Designing a minibinder against obscurin-like protein 1

How does a small protein grip a surface where nonpolar side chains lie among arginines and acidic loops, beside a strand whose backbone offers hydrogen bonds? Covering nonpolar groups is generally favorable, but every polar group taken away from water needs a new partner. This is the problem posed by our site on an Ig-like domain of human obscurin-like protein 1.

Here is the target: PRLRFTRPLQDVEGREHGIAVLECKVPNSRIPTAWFREDQRLLPCRKYEQIEEGTVRRLIIHRLKADDDGIYLCEMRGRVRTVANVT

And here is the starting binder, 73 residues long: NRTFTIELDARSVKTAYDLRRFFRKLTREYDLKSKKQRRRLRRIVKLMWRDIRKSGADELTLQFTLPDDDDDQ

Here is the predicted structure of the unmutated complex.
Amino acid sequence: PRLRFTRPLQDVEGREHGIAVLECKVPNSRIPTAWFREDQRLLPCRKYEQIEEGTVRRLIIHRLKADDDGIYLCEMRGRVRTVANVT
Amino acid sequence: NRTFTIELDARSVKTAYDLRRFFRKLTREYDLKSKKQRRRLRRIVKLMWRDIRKSGADELTLQFTLPDDDDDQ
């Protein structure tokens, strides 16, 4: 069976000066994930807070501005990805 | 909303024509209703193709959810 997210990302709508929360679930807690905005890898920082809790993988985008509108994705090994828009 | 799983095979999608056929097949198969949904899917598919060619992988799997007509959250 192929590796798949047990819960894919869903699009979110945020407000300027607020936060956006993207969340997905992986099949087991040992699977590492990486976050991207379009084709750029996102490293953990104050702007892009990355949380792992069990099988949950969460990206929090802080201090939202219009420039944050775009496509974000989470990737597991084997080039398995889930994607969502932030608007 | 509806969850989609798509697979892009770099071995069968080599040209811009192949990519357009792949995209049209997906829009038909999943009966995508809005221009916004189709435009978003097109951009996603192009990004996947560029990434898979850059990385040299044979295929890439993508799971996503589209909101109903993008008129709500």
């Amino acid at each position: 069976p192929r590796l798949r997210f047990t819960r894919p990302l869903q699009d979110v709508e945020g407000r300027e000066h607020g936060i956006a929360v993207l969340e997905c679930k992986v099949p087991n807690s040992r699977i590492p994930t990486a976050w991207f905005r379009e084709d750029q890898r996102l490293l953990p920082c104050r702007k892009y807070e990355q949380i792992e809790e069990g099988t949950v993988r969460r990206l929090i985008i802080h201090r939202l501005k219009a420039d944050d509108d775009g496509i974000y994705l989470c990737e597991m090994r084997g080039r398995v990805r889930t994607v969502a828009n932030v608007t | 909303n509806r969850t989609f799983t798509i697979e892009l095979d770099a071995r069968s999608v080599k040209t811009a024509y192949d990519l357009r056929r792949f995209f049209r097949k997906l829009t038909r198969e999943y009966d995508l209703k809005s221009k916004k949904q189709r435009r978003r899917l097109r951009r996603i598919v192009k990004l996947m193709w560029r990434d898979i060619r850059k990385s040299g992988a044979d295929e890439l799997t993508l799971q996503f959810t589209l909101p109903d007509d993008d008129d709500d959250q």

The binder's second strand pairs with the backbone of target R79, R81 and V83. Its first strand lies by target R2 and R4, while its second helix reaches target D11, E38 and I71. Whenever we speak of an effect on binding, or of a structure, we mean something computed and not measured. Each candidate is made from the best design so far, which we call the parent sequence.

1. We begin with L62F, in the binder's second strand, and predicted affinity rises. The leucine rests against target R81, T82 and V83. Phenylalanine keeps R81 and V83, lets go of T82 and reaches L73. The larger ring presumably fills this mostly nonpolar patch better, and F62 enters the parent sequence.

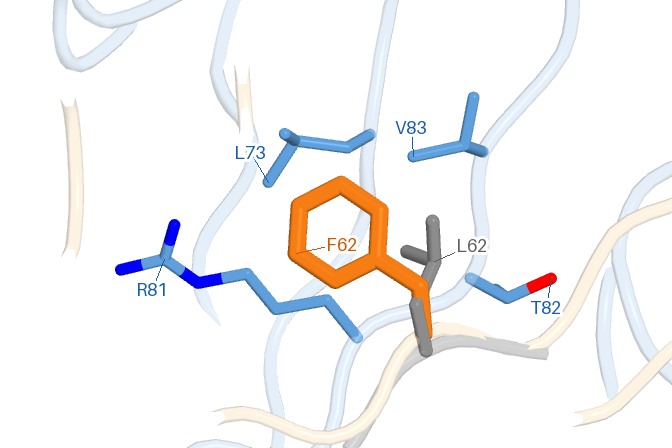
L62F is shown with the old side chain in gray, the new one in orange, and target L73, R81, T82 and V83 in blue. Throughout, dashed lines are the polar contacts of just the one model drawn; a bond that most other predictions lack is treated as absent in the text.

2. T5D, in the first strand, leaves predicted binding about the same. Both side chains lie against target R4, and aspartate adds a salt bridge to it. Meanwhile binder E7 loses its own bridge to R4, so one acid may simply be replacing another. We keep threonine.

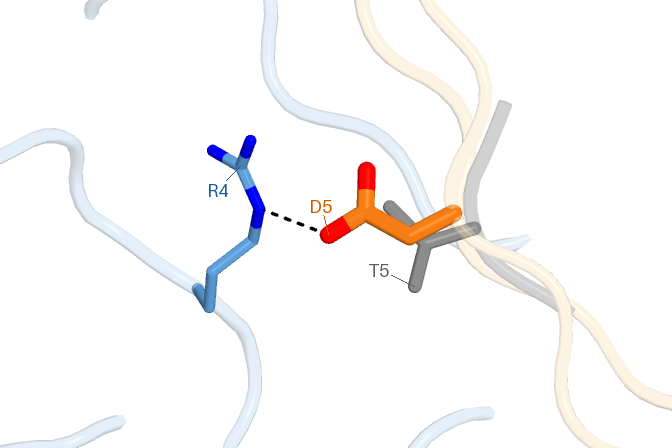
Binder substitution T5D appears beside target R4.

3. Back in the second strand, F62E is strongly disfavored by the calculation. Where phenylalanine contacts target L73, R81 and V83, we have nothing to compare, because this candidate cannot be placed reliably on the target. Burying a charge against leucine and valine probably costs more than the nearby arginine can repay.

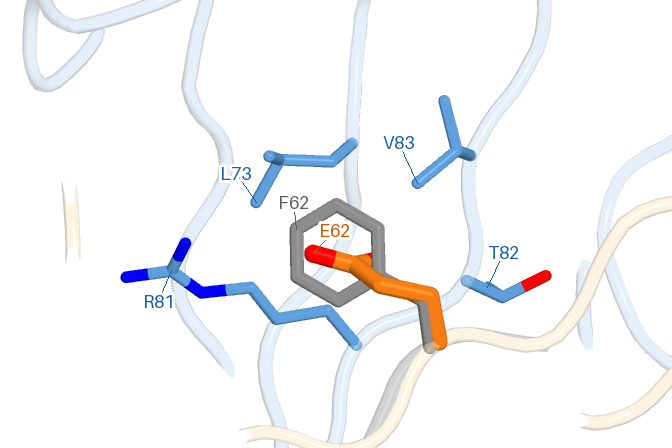
F62E is drawn with target L73, R81, T82 and V83.

4. With T5Y in the first strand, predicted affinity falls. Tyrosine leans on target R4, as threonine does. Elsewhere, binder E7 and R50 lose salt bridges to target R4 and E38, and binder F62 parts from target L73, although other contacts form. The bulky ring may shift the fit, but the contacts give no clear cause.

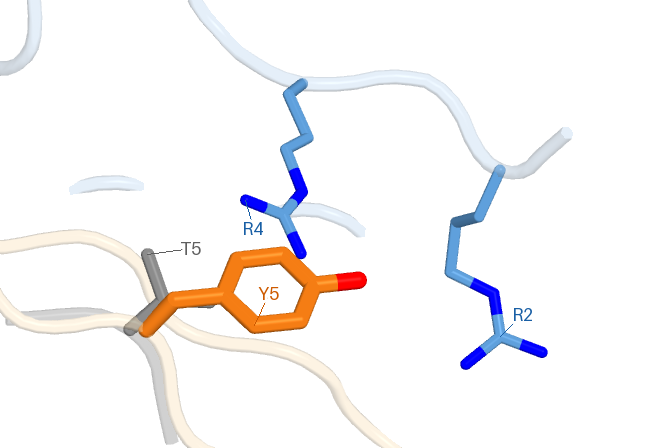
T5Y is seen alongside target R2 and R4.

5. S55T, in the second helix, makes little difference to the prediction. Serine only grazes target R79, whereas threonine, with its extra methyl group, settles against it. Other contacts come and go, the closer touch brings no evident advantage, and serine stays.

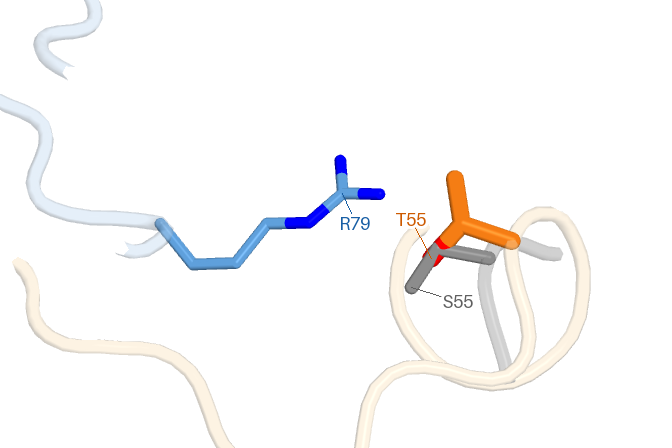
This view shows S55T and target R79.

6. The calculation is similarly indifferent to T61I, in the second strand. Either residue touches target V80 and makes backbone hydrogen bonds with target R79 and R81. Those bonds need no side-chain hydroxyl, and both residues are beta-branched and suit a strand, which may explain the tolerance. The substitution is not kept.

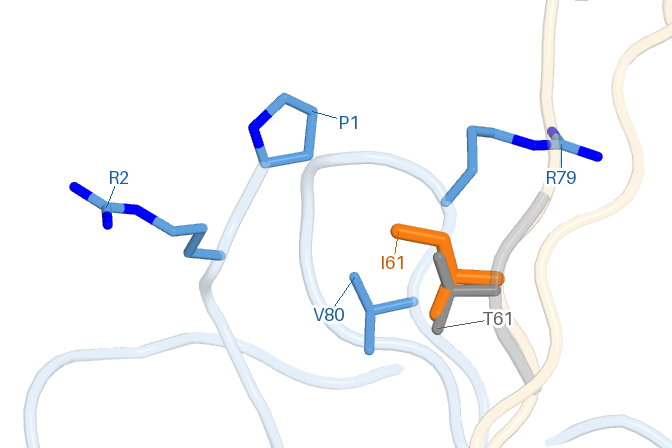
T61I is pictured with target P1, R2, R79 and V80.

7. This candidate combines E7Q in the first strand with F62Y in the second, and predicted affinity hardly moves. At binder position 7, salt bridges to target R2 and R4 give way to a hydrogen bond with R2. The tyrosine still lies against target R81 and V83 and hydrogen-bonds to R81, but misses L73. We cannot tell whether both substitutions are neutral or whether they cancel, and neither is adopted.

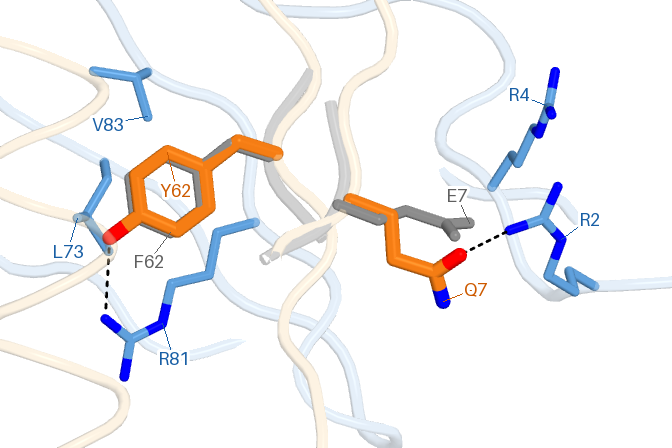
F62Y and E7Q are shown among target R2, R4, L73, R81 and V83.

8. Q63E, in the second strand, is expected to hurt binding severely. Glutamine sits against target R4 and F5 and hydrogen-bonds to the backbone of F5, while its own backbone bonds to target R81, T82 and V83. With glutamate, no dependable bound arrangement emerges. The shapes are nearly identical, so the likely trouble is chemical: an amide can donate a hydrogen bond, and a charged carboxylate cannot.

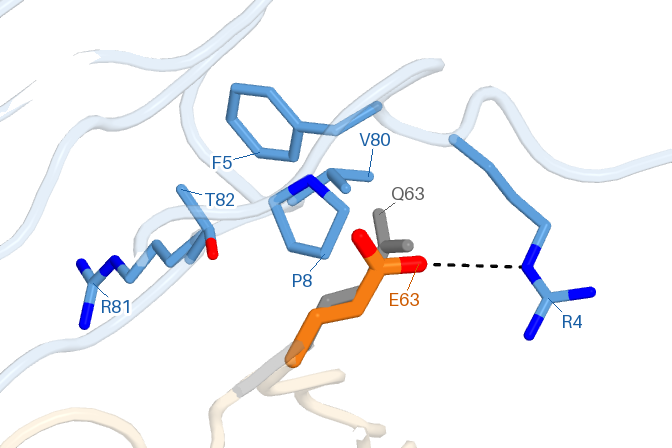
Q63E appears with target R4, F5, P8, V80, R81 and T82.

9. In the second helix, D51E is predicted to diminish binding. Aspartate forms a salt bridge with target R81. Glutamate preserves it, but the longer side chain brings its negative charge close to target D39. That repulsion is a plausible cause, though binder I44 and F62 also lose touch with target V83 and L73, respectively.

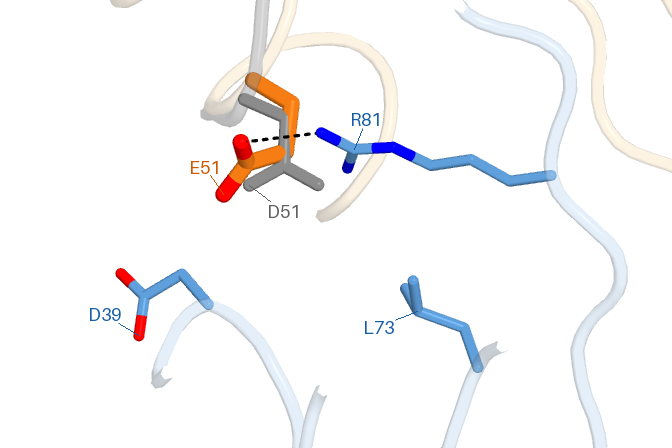
D51E is drawn beside target D39, L73 and R81.

10. Now we put a positive charge in the second strand with Q63K, and predicted affinity falls sharply. The glutamine's contacts with target R4 and F5 have no counterpart we can trust, since the modelled complex is too uncertain. Both charges fare badly here, which suggests a need for the neutral amide and its particular hydrogen-bonding geometry.

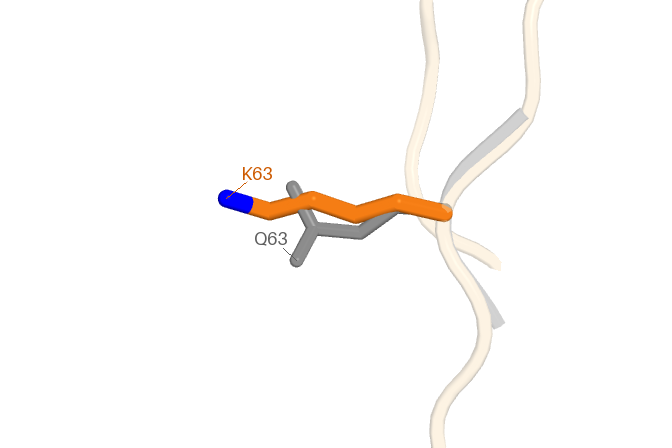
Q63K is shown with the old binder laid onto the new pose.

11. E7W, in the first strand, comes out roughly level with the parent sequence. Glutamate's salt bridges to target R2 and R4 disappear, and tryptophan merely brushes target P1. Those bridges seem dispensable, perhaps because water competes for them. Binder F62 also slips off target L73 and V83 while binder M48 reaches V83, so the interface may be compensating. We stay with glutamate.

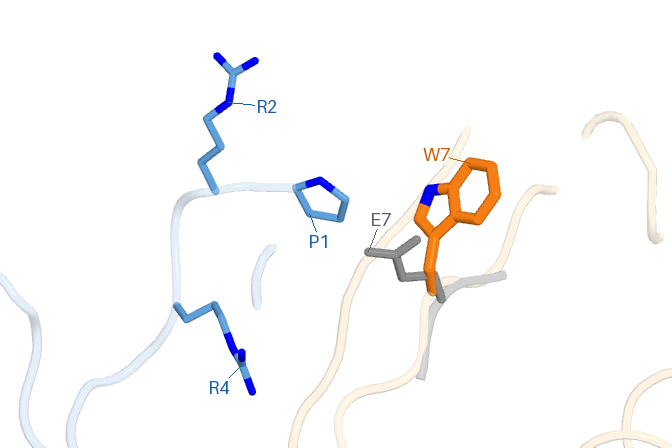
E7W is seen with target P1, R2 and R4.

12. Pairing R40Q in the second helix with Q63E in the second strand is heavily disfavored by the calculation. In the parent sequence, R40 forms a salt bridge with target D11 and touches target N85, while Q63 bonds to the backbone of target F5. The candidate has no credible docked structure. Q63E alone does comparable damage, so we learn little about R40Q.

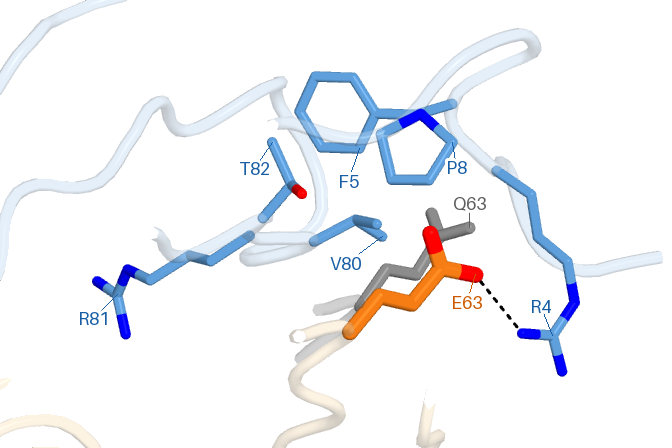
The Q63E substitution is pictured among target R4, F5, P8, V80, R81 and T82.

13. Predicted affinity holds about steady with D51I, in the second helix. The salt bridge to target R81 is replaced by nonpolar contact with the same arginine. So this position does not appear to require a charge, which fits the idea that glutamate suffers from where it puts one. The parent sequence retains aspartate.

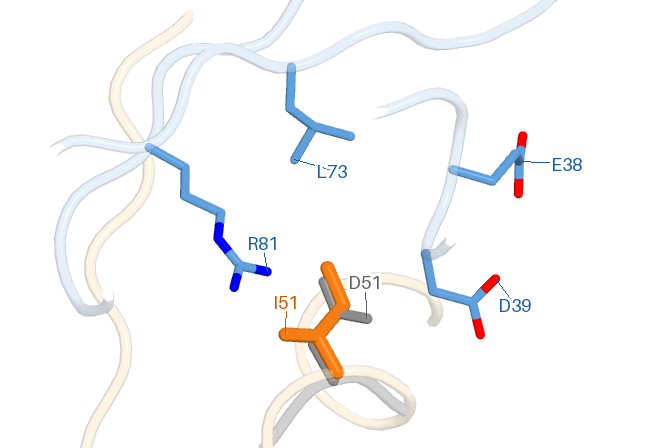
D51I appears alongside target E38, D39, L73 and R81.

14. Together, R43L in the second helix and T65Y in the loop after the second strand are predicted to boost binding greatly. The arginine lies against target I71, while leucine finds no lasting partner in this model. The threonine only skims target L9, Q10 and D11, whereas tyrosine rests along P8, L9 and Q10, and binder Q63 now meets target P8 too. A broad ring covering this target loop is an appealing explanation, but neither substitution is tested alone. Both pass into the parent sequence.

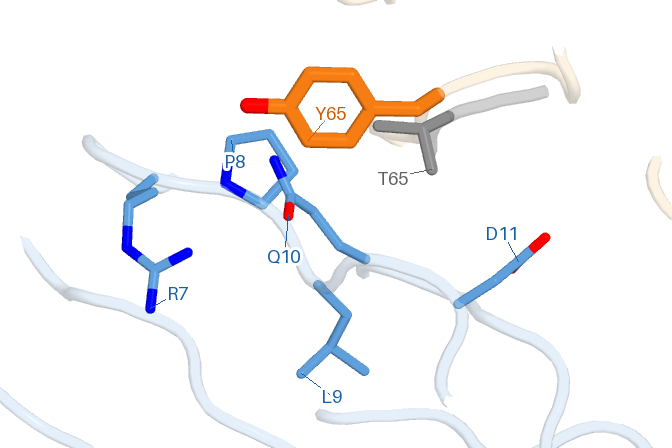
T65Y is shown with target R7, P8, L9, Q10 and D11.

15. L60V, in the second strand, is expected to help slightly. Valine contacts target R79 just as leucine does, and binder D51 gains a salt bridge to that arginine. The smaller residue may leave R79 room to adjust, or may simply suit a strand better. We carry it forward.

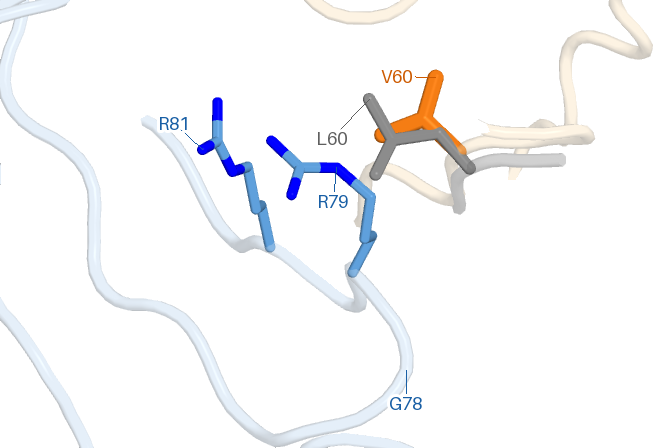
L60V is drawn next to target G78, R79 and R81.

That candidate is the best overall. It carries L62F, R43L, T65Y and L60V, and its predicted binding is far better than that of the starting design. Its interface is modelled with confidence, and here binder L43 does touch target I71.

The final sequence is: NRTFTIELDARSVKTAYDLRRFFRKLTREYDLKSKKQRRRLRLIVKLMWRDIRKSGADEVTFQFYLPDDDDDQ

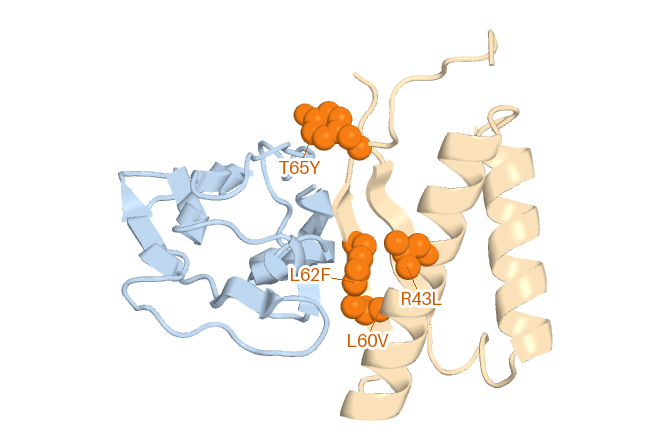
The whole final complex has the target in pale blue, the binder in pale orange, and the side chains that differ from the start as orange spheres.

So what does this target want from a binder? The predictions favor a strand that pairs, through binder positions 61 and 63, with the backbone of target R79, R81 and V83. On that strand they favor glutamine at 63, bonding to the backbone of target F5, and phenylalanine at 62, against target L73, R81 and V83, with a slight preference for valine at 60. They also strongly favor binder Y65, along target P8 to Q10, in combination with binder L43.

The target's arginines appear less demanding: binder positions 5, 7, 51, 55 and 61 each accept another side chain with little predicted change, and individual salt bridges seem replaceable. What the predictions disfavor is tyrosine at binder position 5, a longer acid at 51 that approaches target D39, and above all glutamate at 62 or a charge of either sign at 63.